# Mutating a nanobody against a Thalassospira response regulator

The target was a response regulator from Thalassospira, possibly just one domain of it.

Target sequence: MGGGDGRYPPSPHGIFAYGKDAGHRRAPNRDHQVDIDTSDVPDTVDEAPYHTPDMANVLGIPDNQVTPAVEQAIGRLMVRINGLNENLSDLKQRQAHLARNEGRDPFTGAISRPAFLQILENEMSLVGRDRTSRMLLMCELANLDEILQRHGQDCKEGLFNYVRRIMADFIMSPHHLGYLGCNDFAALMYNVDEEDVWQRVDAVTRWLDQHPFIHNDQPISVVPVFGLHHAQSGDTSTSALNAADAALRAHKEMYLAQLARIPHGI

Starting nanobody, numbered sequentially along the chain: QVQLVESGGGLVQPGGRLRLSCAASGFTFSLAPMQWYRQSPGTERELVAAIGMRGTITDYGDSVKGRFTISRDNAKTTVYLEMNSLKPEDTATYYCSADYDGAEYWGRGTQVTVSS

Predicted structure:
Amino acid sequence: MGGGDGRYPPSPHGIFAYGKDAGHRRAPNRDHQVDIDTSDVPDTVDEAPYHTPDMANVLGIPDNQVTPAVEQAIGRLMVRINGLNENLSDLKQRQAHLARNEGRDPFTGAISRPAFLQILENEMSLVGRDRTSRMLLMCELANLDEILQRHGQDCKEGLFNYVRRIMADFIMSPHHLGYLGCNDFAALMYNVDEEDVWQRVDAVTRWLDQHPFIHNDQPISVVPVFGLHHAQSGDTSTSALNAADAALRAHKEMYLAQLARIPHGI
Amino acid sequence: QVQLVESGGGLVQPGGRLRLSCAASGFTFSLAPMQWYRQSPGTERELVAAIGMRGTITDYGDSVKGRFTISRDNAKTTVYLEMNSLKPEDTATYYCSADYDGAEYWGRGTQVTVSS
Repeated sequence: MGGGDGRYPPSPHGIFAYGKDAGHRRAPNRDHQVDIDTSDVPDTVDEAPYHTPDMANVLGIPDNQVTPAVEQAIGRLMVRINGLNENLSDLKQRQAHLARNEGRDPFTGAISRPAFLQILENEMSLVGRDRTSRMLLMCELANLDEILQRHGQDCKEGLFNYVRRIMADFIMSPHHLGYLGCNDFAALMYNVDEEDVWQRVDAVTRWLDQHPFIHNDQPISVVPVFGLHHAQSGDTSTSALNAADAALRAHKEMYLAQLARIPHGI
Repeated sequence: QVQLVESGGGLVQPGGRLRLSCAASGFTFSLAPMQWYRQSPGTERELVAAIGMRGTITDYGDSVKGRFTISRDNAKTTVYLEMNSLKPEDTATYYCSADYDGAEYWGRGTQVTVSS
């Protein structure tokens, strides 16, 4: 019984239904990110530099006290202020440029394994100490080896980016989506019940079945398997991952058993 | 009770444009991928466009790619189809569809006719 309690995912109906409807074989959109508008940046680009007489008035210096020394001091301050405003504008433009170059949904970048494990460890320490429920969902492509054998290794990056984008659309915010390496994605979800999770899993599975990844003009059927673990008081990141992984392996074994029953070469 | 109600169809000249709307109710709209299908007399229903739950993933039929745009507004529980550069072969009944809770739900359809 251990900490490996995971609920078996929904039936693998998408595994064997693919191929009957070839009408929706389209690759995901690429590069359709809207350019980040810099209108939220202070309008330092449109502002004229402050003039010394105007700044003297703002500082409350009487006109007859605006000596050459005062003008020089104010001028030096204005140069510094304008320089800082230009630096601020440049930094904001660079930040916007970096956001456009990362170009993905704000919530779709898969979190690295070390970063995800840190988040998971922190969240496991809170189970039973707050009112937040936490679900850990692991995902793996059950037919990855078959895909790579048939279509070559060069499809792997595009395939994983495609799957990541779909999972990010269906699993995202306030949840976390990480890539654990090898063939595994993981999501940490908050304040969702198990039926909501299975609805999202079913939606991902149906989308992958109905909208295959296209590589070299060939549709690639993708079969995800999932393992779900509801975090319990006393869980560590390790025990939670082991429980979700055990549930995922059970789903994968059922997929492989179903595949073995399909007549070969007939 | 799941309801999908299409609107915005009509008669338009070639090269014209239309915007279809599908108002949804009776289910958790933000948890359902949405699609537009179309059907002409004597043909099978064909996928026109599909959109994920958050609208960041889309797919289009080959004959409409680049001319049609699907979008959704989860706050208004509505999915849209913006149709540009319309051609006579786009003449069909357009259906809104939702994938929810293991089932497909369909609207009654709206007629789009592209004719000189």

Nothing was measured in the lab; every structure and every effect on binding here is a model's prediction.

## Round 1: I51F/D59Y

I51F/D59Y made the modelled interaction much weaker, so the starting design remained the reference. In the nanobody's CDR2, I51 had only grazed target W207, while D59 had hydrogen-bonded to target H211 and rested against it. The variant had no reliable pose. Losing the carboxylate or adding aromatic bulk could have been responsible.

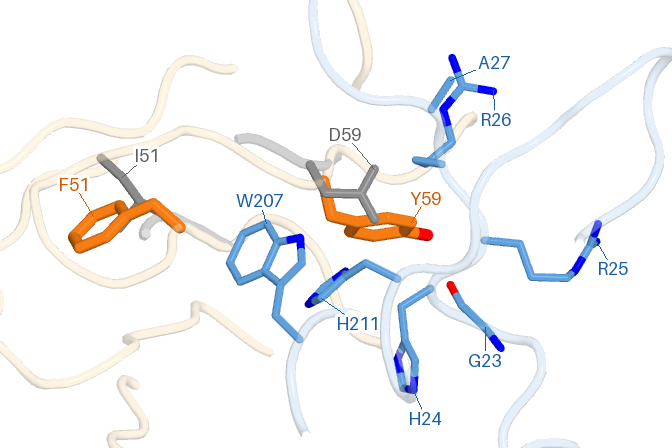
I51F/D59Y laid onto the reference pose near target W207 and H211, with old side chains gray, new ones orange and target residues blue. Throughout, dashed lines are the polar contacts of just the one model drawn; the text follows the consensus of the predictions, so the two can differ.

## Round 2: M53V/I57N

M53V/I57N was expected to hurt badly and was dropped. Both were CDR2 anchors: M53 lay against target F170 and R200, and I57 against target R165, I166, D169 and W207. Valine has less reach than methionine, and asparagine is poorly suited to a partly hydrophobic patch. Either might explain why the model could not settle on a pose.

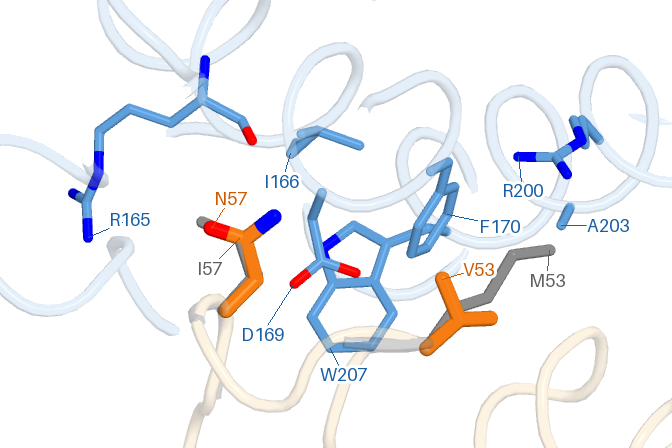
M53V/I57N laid onto the reference pose near target I166, D169, F170, R200 and W207.

## Round 3: D59L

With D59L alone, the nanobody was far less likely to bind, by the model, and the aspartate stayed. Leucine is similar in size but cannot hydrogen-bond to target H211. Together with round 1, this suggested that the polar contact mattered, although there was no trustworthy complex to inspect.

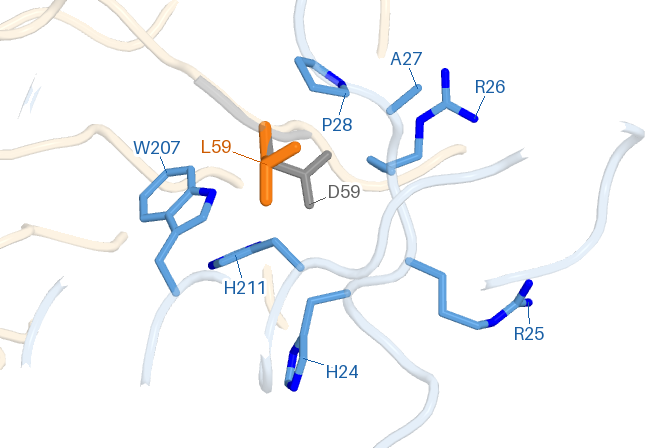
D59L laid onto the reference pose near target W207 and H211.

## Round 4: R54G/Y100I

R54G/Y100I strengthened the modelled interaction and became the reference. In CDR2, R54 had lain against target D169 and M172, hydrogen-bonding to the backbone of target A168 and, through its own backbone, to D169. G54 gave up the side-chain contacts but bonded to D169, including backbone to backbone. In CDR3, Y100 had rested on target Q199, whereas I100 found no lasting partner.

The pose shifted, and nanobody L31 and D101 also lost their contacts with Q199. Perhaps removing bulk let CDR2 sit more comfortably on D169, but neither mutation was tested alone, so neither could claim the gain.

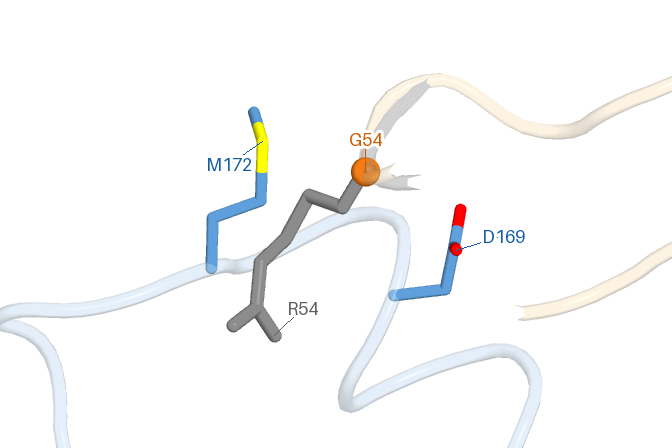
R54G beside target D169 and M172, with the old nanobody laid onto the new pose.

## Round 5: G55K

The modelled interaction became much weaker with G55K, which was discarded. The CDR2 backbone at G55 had hydrogen-bonded to target D169. A lysine might seem a natural partner for that acid, yet no dependable pose emerged. The loop may have needed glycine's small size or its freedom to adopt unusual backbone angles.

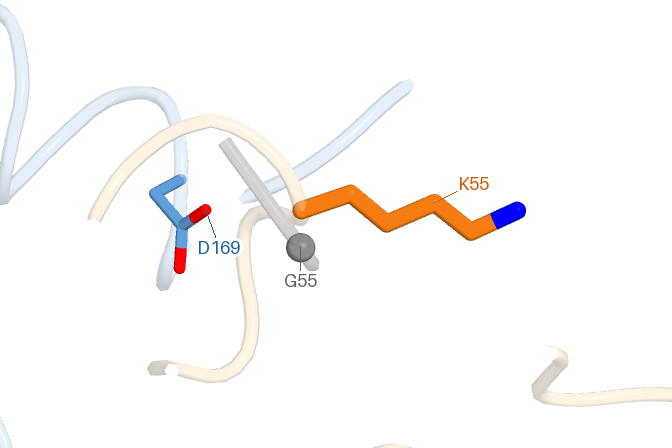
G55K laid onto the reference pose beside target D169.

## Round 6: L31E/I51D

L31E/I51D left the nanobody far less likely to bind, by the model, and neither mutation was kept. L31 in CDR1 had leaned on target R200, and I51 had only brushed target W207. Glutamate could in principle pair with the arginine, but the model found no convincing complex. Position 51 usually faces a nanobody's core, so a charge there may have disturbed the fold.

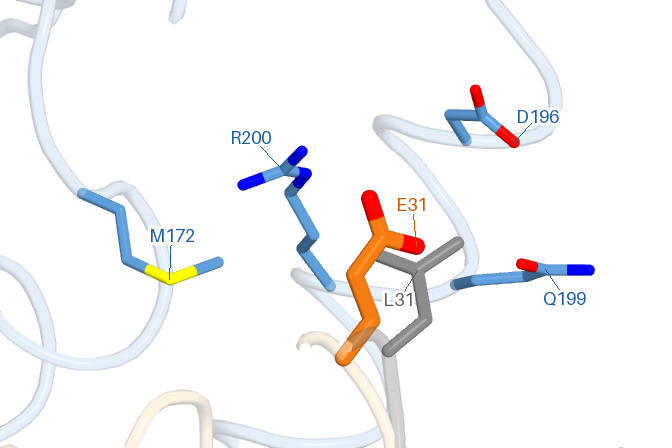
L31E laid onto the reference pose near target D196, Q199 and R200.

## Round 7: G54A

G54A was expected to hurt severely, so the reference stood. Just one added methyl group, where the nanobody backbone bonded to target D169, left the pose uncertain. Arginine had occupied this position at the start, so any need for glycine probably belonged to the shifted pose.

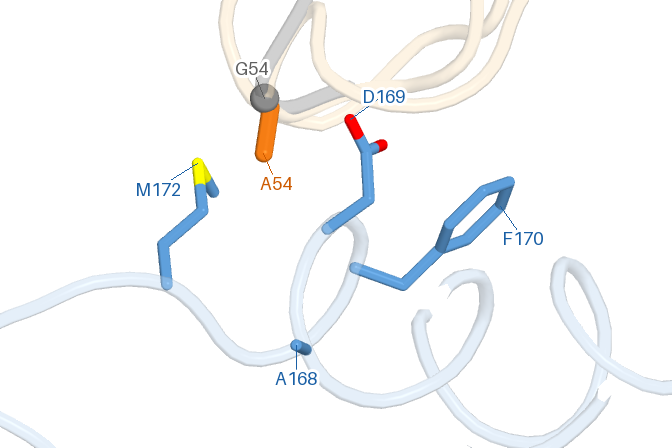
G54A laid onto the reference pose near target A168, D169, F170 and M172.

## Round 8: T58N

T58N sharply weakened the modelled interaction and was set aside. T58 in CDR2 had made only glancing contact with target W207, too little to explain why the variant could not be placed reliably. Threonine favors strand conformations, so the effect may have been indirect.

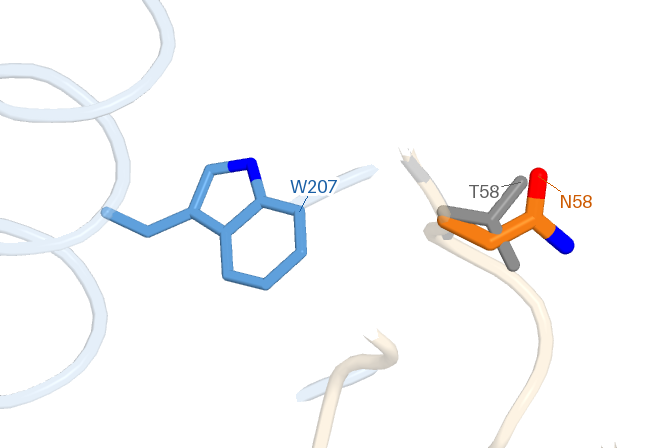
T58N laid onto the reference pose beside target W207.

## Round 9: L31G/G52S

By the model, L31G/G52S was much less likely to bind, and it went no further. L31G removed the side chain that had rested on target R200. G52S added one where CDR2 skimmed target D169, F170 and W207. Lost packing and crowding were both plausible, with no credible pose to distinguish them.

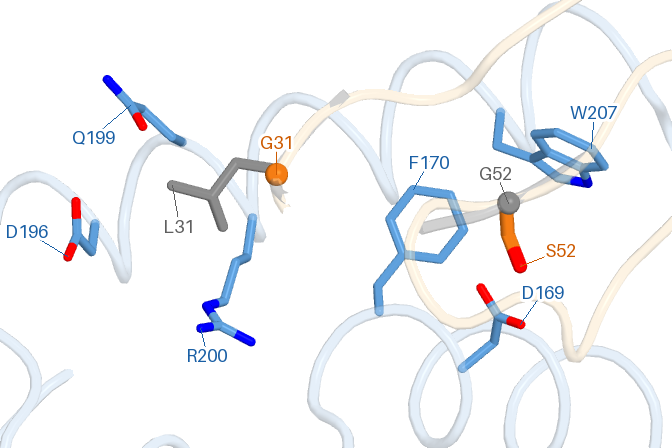
L31G/G52S laid onto the reference pose near target D169, F170, R200 and W207.

## Round 10: G54Y/T58S

G54Y/T58S was expected to hurt a great deal, leaving the reference unchanged. Tyrosine put a large ring beside the backbone bonds to target D169, while serine trimmed a residue that had hardly reached target W207. The loss of a reliable pose echoed G54A, though T58S could have contributed.

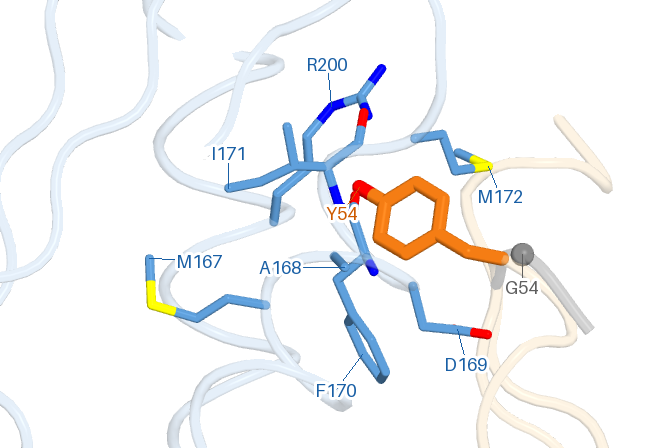
G54Y laid onto the reference pose near target A168, D169, F170 and M172.

## Round 11: G54E

With G54E, the modelled interaction again grew far weaker, and glycine was retained. The model could not place the variant with any certainty. Repulsion from target D169 was possible, but neutral alanine had also fared badly, so tight space or backbone geometry in this pose was the simpler inference.

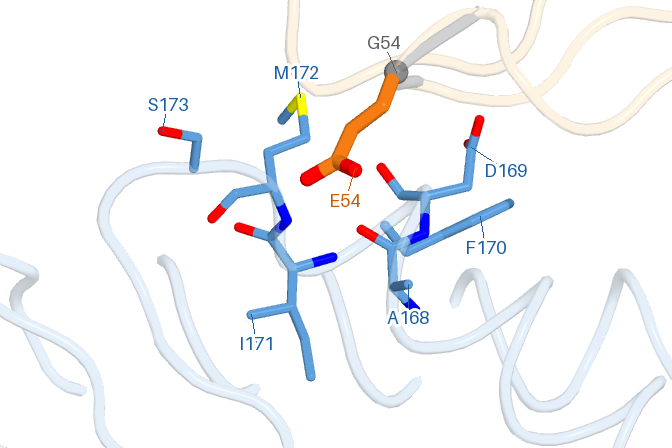
G54E laid onto the reference pose near target D169, F170 and M172.

## Round 12: G55H/I57D

G55H/I57D made binding much less likely, by the model, and was rejected. Both positions had bonded to target D169 through their backbones, and I57 had also nestled against target R165, I166 and W207. Histidine may have crowded the loop, while aspartate put an acid beside D169 in place of hydrophobic packing. No clear pose remained to separate the two effects.

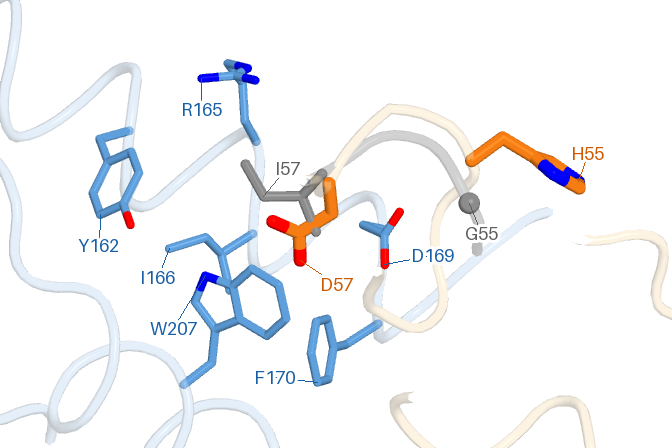
G55H/I57D laid onto the reference pose near target R165, I166, D169 and W207.

## Round 13: E104M

E104M was expected to hurt heavily and was not carried forward. E104 in CDR3 had formed a salt bridge with target R206 in the starting design, but had no consistent target contact in the reference. Its contacts therefore did not explain the loss of a dependable pose, although longer-range attraction to R206 may have mattered.

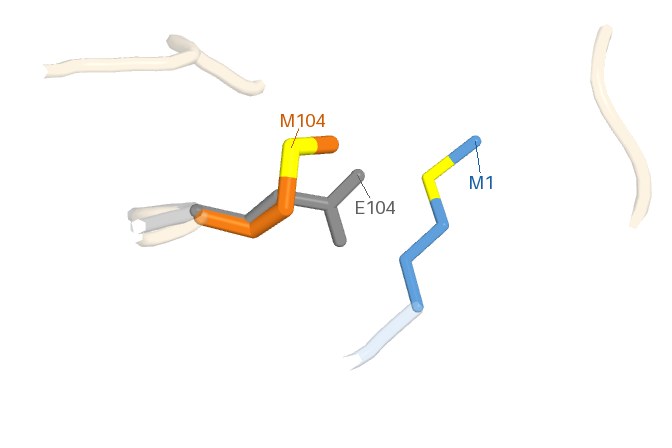
E104M laid onto the reference pose, with target M1 drawn.

## Round 14: D99Y

D99Y made the modelled interaction stronger and became the reference. D99 in CDR3 had lain against target R206 and formed a salt bridge with it. Y99 still rested on R206, but also packed against target D202 and hydrogen-bonded to it. Tyrosine plausibly suited this spot because its ring can lie along an arginine while its hydroxyl donates to an acid.

The pose shifted again: nanobody L31 gained contact with target D196, and nanobody E104 regained its salt bridge to R206.

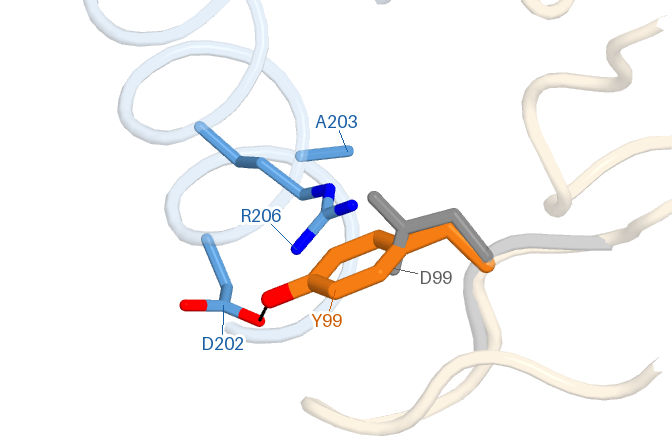
D99Y near target D202, A203 and R206, with the old nanobody laid onto the new pose.

## The resulting design

The best design carried R54G/D99Y/Y100I. By the model, it was far more likely to bind than the starting nanobody, and its interface was predicted with confidence.

Final sequence: QVQLVESGGGLVQPGGRLRLSCAASGFTFSLAPMQWYRQSPGTERELVAAIGMGGTITDYGDSVKGRFTISRDNAKTTVYLEMNSLKPEDTATYYCSAYIDGAEYWGRGTQVTVSS

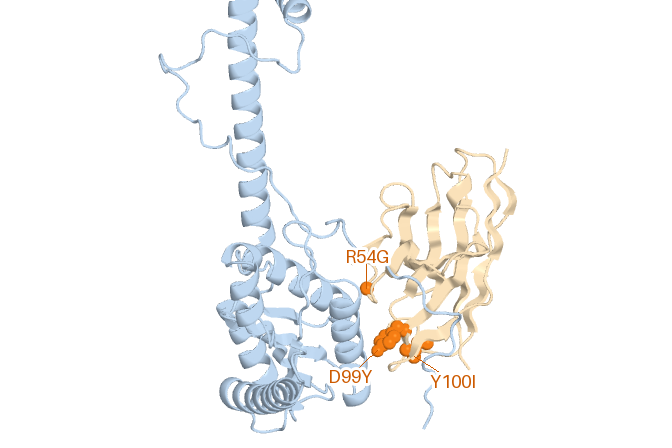
The whole final complex, with the target pale blue, the nanobody pale orange and side chains that differ from the start as orange spheres.

## What this target wants

The predictions favored a CDR2 that gripped target D169 through the backbone of residues 53 to 57, aided by the T56 side chain. That loop did best with glycine at 54 and 55, and possibly at 52.

Around it, the modelled interface relied on nonpolar nanobody side chains: M53 on target F170, M172 and R200; I57 on I166 and W207; A50 on W207; P33 on F170 and A203; and L31 on D196 and R200. For polar contacts, the predictions favored nanobody D59 facing target H211, Y99 spanning target D202 and R206, and E104 pairing with R206. Contact with target Q199 appeared dispensable.

The predictions argued against adding side chains at 54 or 55 in this pose, or removing the acids at 59 and 104. Polar replacements for I57 also looked risky, though they were only tried alongside other mutations. Even light-contact positions such as T58 deserved caution.